Interviewer: The target is a DinB family protein from Heyndrickxia.

Target sequence: MIESEKMMNNWLRHRKITEQLVDIPMKDEDLTFKPWEGAMTLGELFLHIVYWNDTFVSLVKNKEFMPPNIPVCTNVDELRSIVKKVTRITKEKYRLITDLDISSSLQMGNFAGSGGTFLTIMYDHEIHHKGQLFVYLRLLGKEKLPFFRDYK

Starting minibinder: MSKSEKKLNELETYLIFASMFSDSKDYEKLLKIVVAFKKNKELFKNEEGKKALIKYIESNMAEIDKESR

Predicted starting complex, target first:
């Protein structure tokens, strides 16, 4: 198994759960919930996860950092559609990343790291914010939440 | 690379990671300003402009960092 496939499969075990979380029964008004005044809302958090992880995969694939253009979304059906679309796009990009890309040095601002370093950062990012999604949904009274990671 | 350019790259790196991992969306606002400034080659060559931007970004980052603790 090539290293890029192994890393992608590990990330997808968590993204599968993020996708299950966005499919939990919700109302449009749930998307505006935030646990304190300065926090991201629930809708913003879902989009934040998928767009920033796509940004880091794009950095590794294209060798250039470009900040994400994260849309505003106030509709649950639209949010689910965006999460699915961005996930598909990110998967297509990730499949093009080679083991050479993983070992290659990249520059982002004053930070230099291998492609593998940036892919590990996006993996960590998924887990970090997915943990927040569980807390948000619990605070909204959602009770039927999936396991934190796909174990298959 | 000039001192101000090195500092701006350092701030950009901080803002990328803060935007990515923070609970606050305010870091992204500052990141967009830094990225837009760097894309404008005439502004980026302006040493006084870079110094002014650095002071502005550092002041606003300190306030956001305080609120995010």
């Amino acid at each position: 198994m090539i290293e890029s496939e192994k890393m992608m499969n590990n990330w997808l075990r968590h993204r599968k759960i993020t996708e299950q979380l966005v499919d939990i029964p919700m109302k449009d008004e749930d998307l505006t919930f935030k646990p304190w005044e300065g926090a991201m809302t629930l809708g913003e958090l879902f989009l934040h996860i998928v767009y920033w992880n796509d940004t880091f995969v794009s950095l590794v694939k294209n060798k250039e950092f470009m900040p994400p253009n994260i849309p505003v979304c106030t509709n649950v059906d639209e949010l689910r559609s965006i999460v699915k679309k961005v996930t598909r796009i990110t998967k297509e990009k990730y499949r093009l990343i080679t083991d050479l890309d993983i070992s290659s040095s990249l520059q982002m601002g004053n930070f230099a790291g291998s492609g593998g370093t940036f892919l590990t950062i996006m993996y960590d990012h998924e887990i970090h914010h997915k943990g927040q999604l569980f807390v948000y949904l619990r605070l909204l009274g959602k009770e039927k939440l999936p396991f934190f990671r796909d174990y298959k | 690379m000039s001192k101000s350019e090195k500092k701006l790259n350092e701030l950009e790196t901080y803002l990328i990671f803060a935007s990515m991992f923070s609970d606050s969306k305010d870091y992204e606002k500052l990141l967009k300003i830094v990225v837009a400034f760097k894309k404008n080659k005439e502004l980026f060559k302006n040493e006084e402009g870079k110094k002014a931007l650095i002071k502005y970004i550092e002041s606003n980052m300190a306030e956001i960092d305080k609120e995010s603790r």

All structures and binding outcomes here are computed rather than measured.

For the first trial, suppose the binder carries M20E. Is it predicted to bind more poorly?

Designer: Yes, far more poorly. The binder's M20, in helix 1, nestles among target W52, F56, I121, M122 and H125, while its backbone hydrogen-bonds to target H48, H125 and H129. The variant cannot be placed reliably, probably because a charge suits this largely greasy pocket badly. The starting design remains the incumbent.

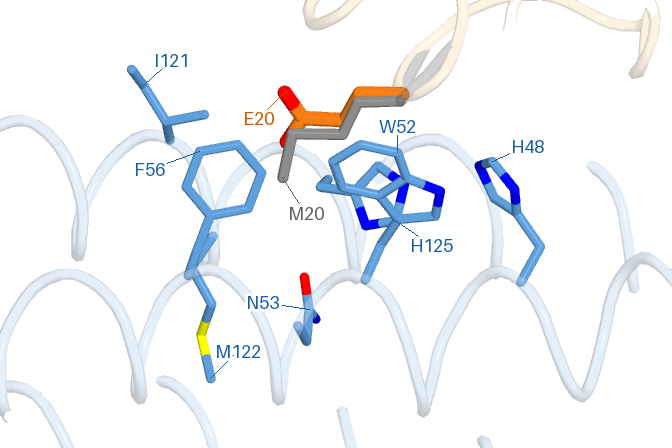
M20E near target H48, W52, F56 and H125, with the old side chain gray, the new one orange and target residues blue. Only one of the repeated predictions is pictured each time, with dashes for its possible hydrogen bonds; a bond that most other predictions lack is treated as absent in the text.

Interviewer: If E12T goes in, is the modelled complex more or less stable?

Designer: About equally stable, so the incumbent stays. E12, in helix 1, only grazes target F65 and G109. Threonine rests against G109, to no evident benefit.

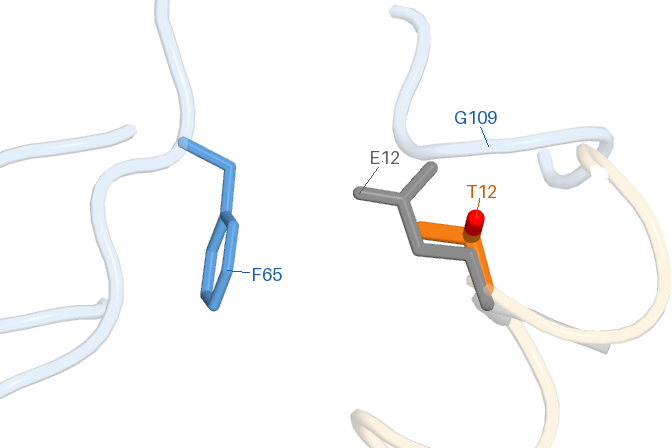
E12T beside target F65 and G109.

Interviewer: Is the I16N variant expected to bind more tightly than the incumbent?

Designer: No, less tightly. I16, in helix 1, lies against target W52, F56, F65 and M108. Asparagine loses F56 and, among other shifts, binder T13 loses its hydrogen bond to the target's M108 backbone. An amide seems a poor match for this hydrophobic patch.

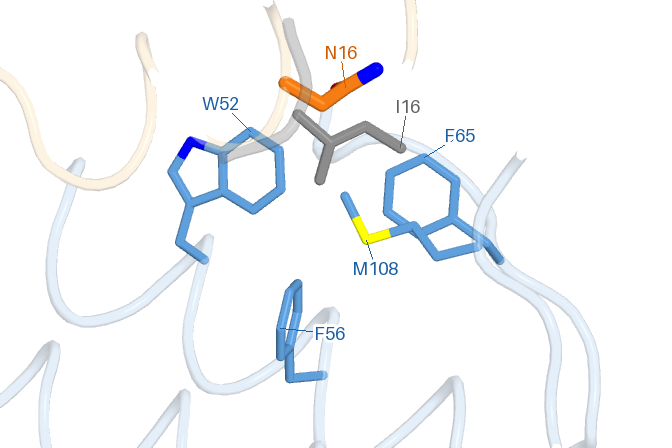
I16N among target W52, F56, F65 and M108.

Interviewer: Does F21Y weaken or strengthen the predicted grip?

Designer: It strengthens it, and this variant becomes the incumbent. At the end of helix 1, phenylalanine touches target I121, D124, H125 and H128. Tyrosine keeps only the histidines, while binder N9 gains a backbone hydrogen bond with target N110. A polar tip may suit these surroundings, but the contacts don't clearly explain the gain.

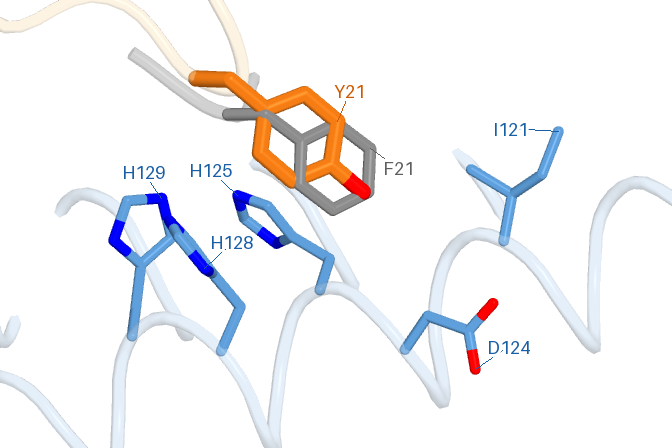
F21Y near target I121, D124, H125 and H128.

Interviewer: Tell me if T13F compromises predicted binding.

Designer: Yes, severely. From helix 1, T13 hydrogen-bonds to the backbone of target M108 and N110, and to the N110 side chain. Phenylalanine leans on target M108 and F111 but has no hydroxyl to make those bonds, which likely accounts for the loss.

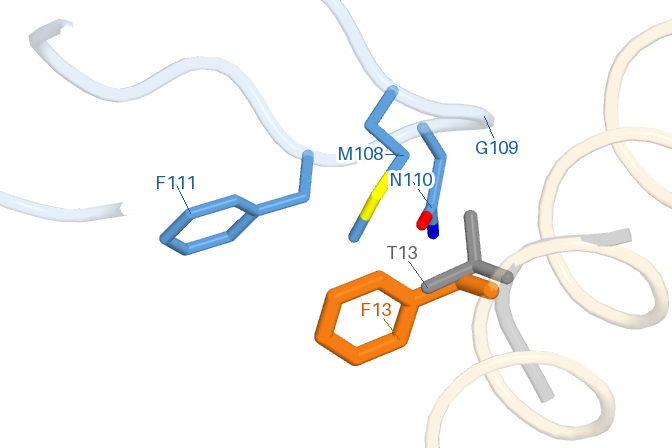
T13F beside target M108, N110 and F111.

Interviewer: Suppose L31D is present. Is this a poorer binder in the prediction?

Designer: Yes, a much poorer one. L31, in helix 2, sits against target W52, F65 and P67. With aspartate, no dependable bound arrangement emerges. A short, charged side chain presumably cannot replace leucine against those rings.

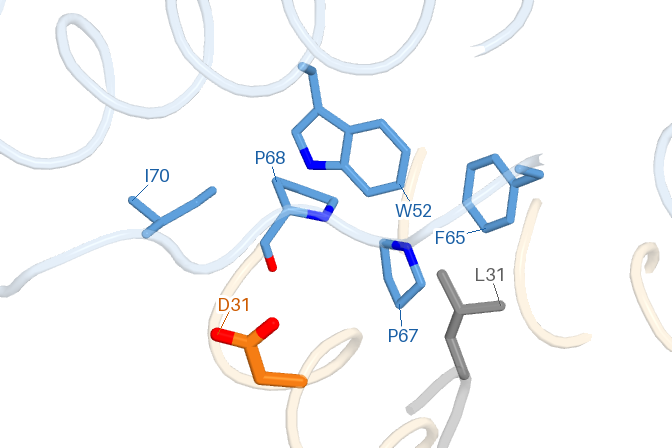
L31D overlaid on the incumbent's pose, near target W52, F65 and P67.

Interviewer: With E28L, is the computed complex more or less stable?

Designer: More stable, making F21Y/E28L the incumbent. E28, in helix 2, hydrogen-bonds to target W52, whereas leucine just brushes target W52, P67, P68 and I70. With such light contact, the benefit may come from removing a charge beside a nonpolar surface.

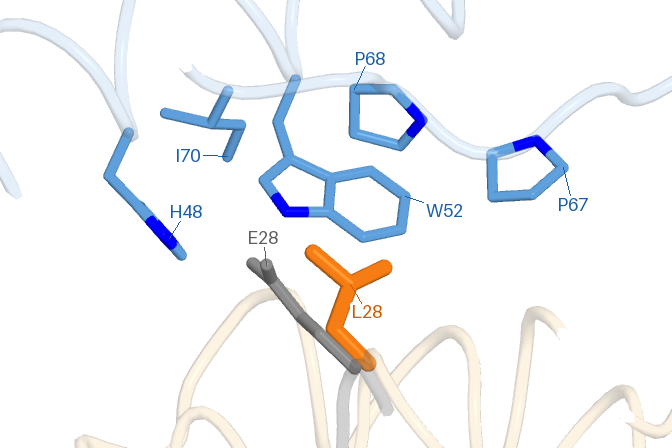
E28L near target W52, P67, P68 and I70.

Interviewer: Is the K45A variant predicted to bind more tightly than that incumbent?

Designer: No, about as tightly, so it isn't kept. Position 45 is in helix 3, and neither lysine nor alanine there makes lasting contact with the target.

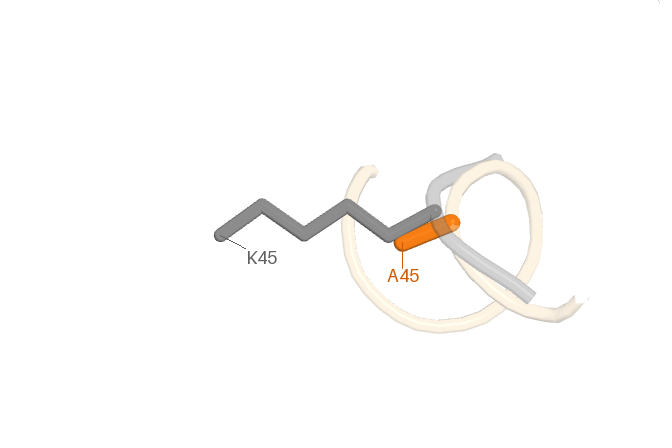
K45A, with no target residue close enough to draw.

Interviewer: Does I16T loosen or tighten the modelled grip?

Designer: Neither, it is essentially unchanged, and isoleucine stays. Threonine reaches the same target residues, W52, F56, F65 and M108. Unlike asparagine, it branches at the beta carbon as isoleucine does, which suggests that some polarity is tolerated if the shape fits.

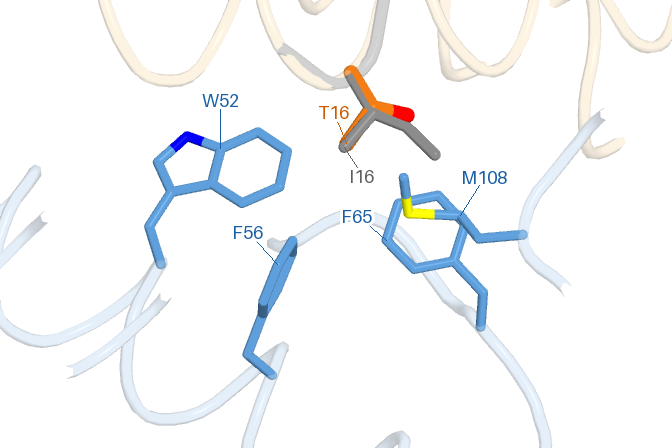
I16T among target W52, F56, F65 and M108.

Interviewer: Is M20Q expected to compromise binding?

Designer: Yes, badly. Glutamine hydrogen-bonds to target H48 and H125 but gives up methionine's contact with target W52 and F56. Since this neutral replacement also fails, glutamate's charge is probably only part of the story: the pocket appears to need a hydrophobic occupant.

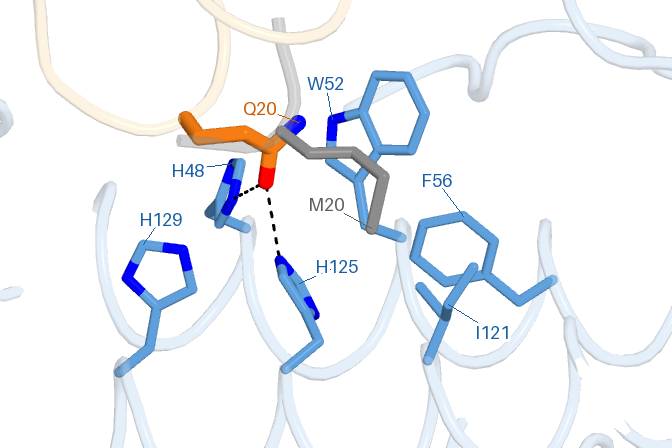
M20Q near target H48, W52, F56 and H125.

Interviewer: Suppose the binder has L28I. Does its predicted binding get poorer?

Designer: No, it is about as good as before, and leucine stays. Isoleucine settles against target P68, which leucine only skims. That fits the idea that being nonpolar matters more here than exact shape.

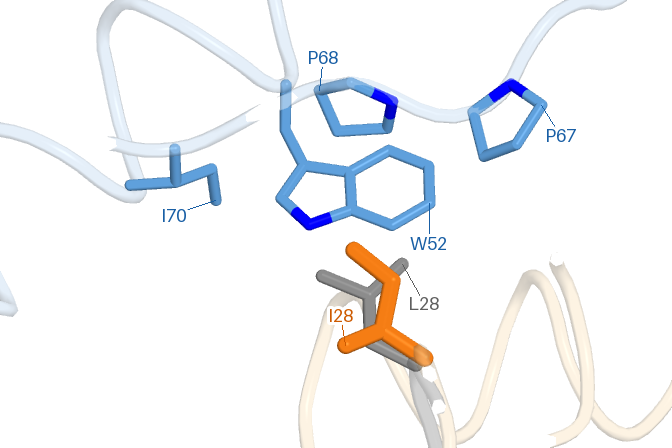
L28I near target W52, P67, P68 and I70.

Interviewer: If I16V goes in, does the modelled complex gain or lose stability?

Designer: It is about equally stable, so the incumbent stands. Valine, also beta-branched, preserves the contacts with target W52, F56, F65 and M108. Isoleucine's extra carbon seems dispensable.

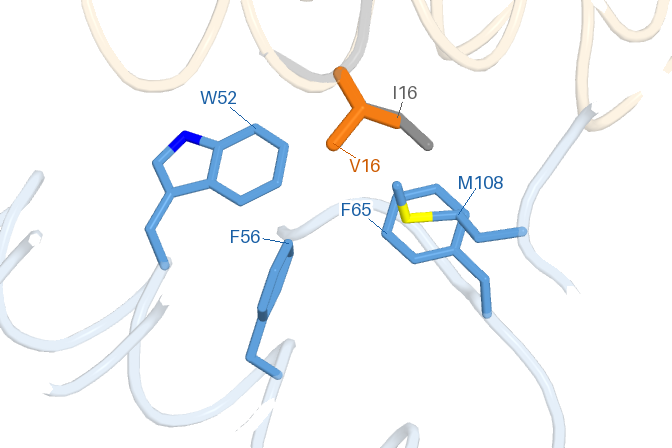
I16V among target W52, F56, F65 and M108.

Interviewer: Does the T13I variant bind more tightly than the incumbent in the prediction?

Designer: No, far less tightly. The incumbent's T13 hydrogen-bonds to the target backbone at M108, N110 and F111, and to the N110 side chain. Isoleucine touches the same residues without those bonds. As with phenylalanine, nonpolar contact seems no substitute for the hydroxyl, even with the branching preserved.

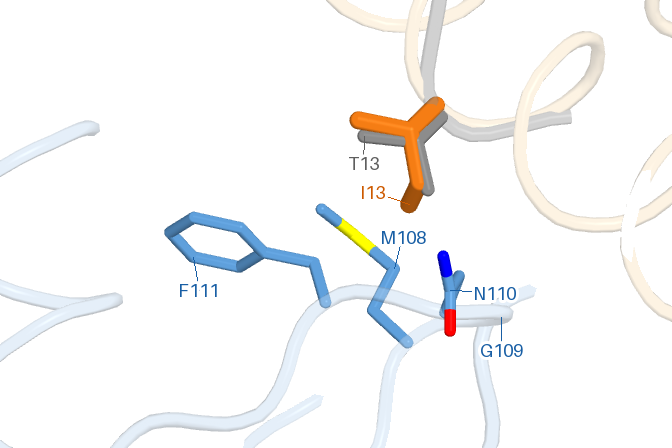
T13I beside target M108, N110 and F111.

Interviewer: Does I16Y weaken or strengthen the computed hold on the target?

Designer: It weakens it greatly. Tyrosine keeps target F65 and M108 but loses W52 and F56, and binder N9 loses its contacts with target G109 and N110. The ring is probably too bulky for a site that accepts isoleucine, valine and threonine.

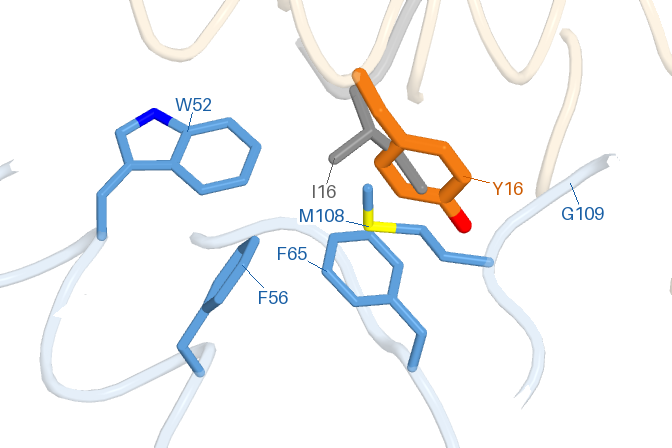
I16Y among target W52, F56, F65, M108 and G109.

Interviewer: Tell me whether E10D compromises modelled binding.

Designer: Yes, it does. E10, in helix 1, lies against target N110. Aspartate hydrogen-bonds to that residue instead, while binder N9 loses its backbone bond to it. The shorter side chain may make its new bond at the expense of the fit along this target loop.

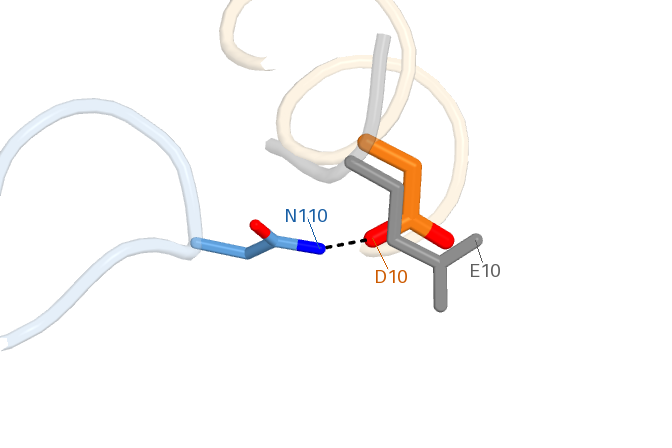
E10D beside target N110.

Interviewer: Suppose Y21Q is present. Is a poorer binder predicted?

Designer: No, one about as good, and tyrosine stays. Glutamine gives up tyrosine's contact with target H125 and H128 and only grazes target H48 and H129. The ring therefore looks optional. What both residues offer over phenylalanine may be a polar end.

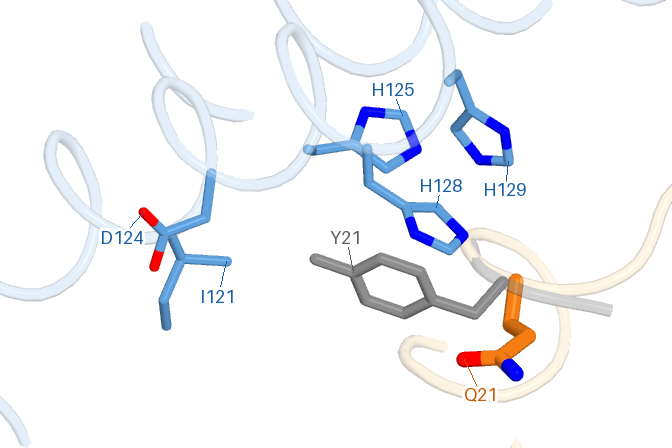
Y21Q near target H125, H128 and H129.

Interviewer: Which design comes out best overall?

Designer: The one carrying the mutations F21Y/E28L, which is predicted to bind far better than the start.

Final sequence: MSKSEKKLNELETYLIFASMYSDSKDYLKLLKIVVAFKKNKELFKNEEGKKALIKYIESNMAEIDKESR

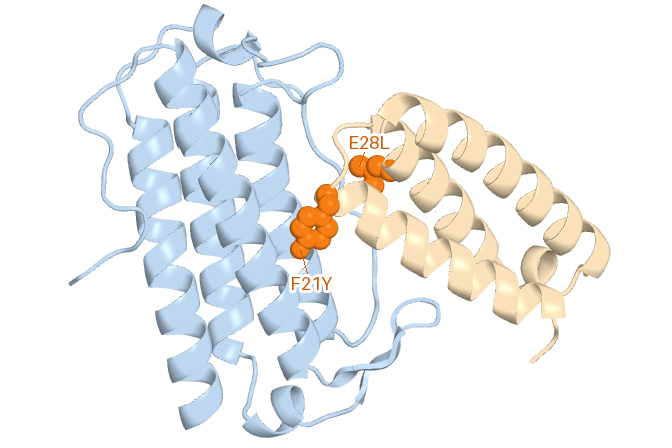
The final complex, with the target pale blue, the binder pale orange and the F21Y/E28L side chains as orange spheres.

Interviewer: What does this target want from a binder?

Designer: The predictions favor a hydrophobic core against target W52, F56 and F65. On the binder, that means methionine at 20, leucine at 31, and a compact, beta-branched residue at 16. They also favor threonine at 13, hydrogen-bonding to the target backbone around N110, and glutamate over aspartate at 10.

Around that core, they prefer leucine or isoleucine to glutamate at 28, and tyrosine to phenylalanine at 21, where glutamine does about as well as tyrosine. Binder positions 12 and 45 tolerate the mutations tried.

The changes they disfavor are polar or charged replacements at 20, aspartate at 31, asparagine or a bulky ring at 16, and trading the hydroxyl at 13 for hydrophobic bulk.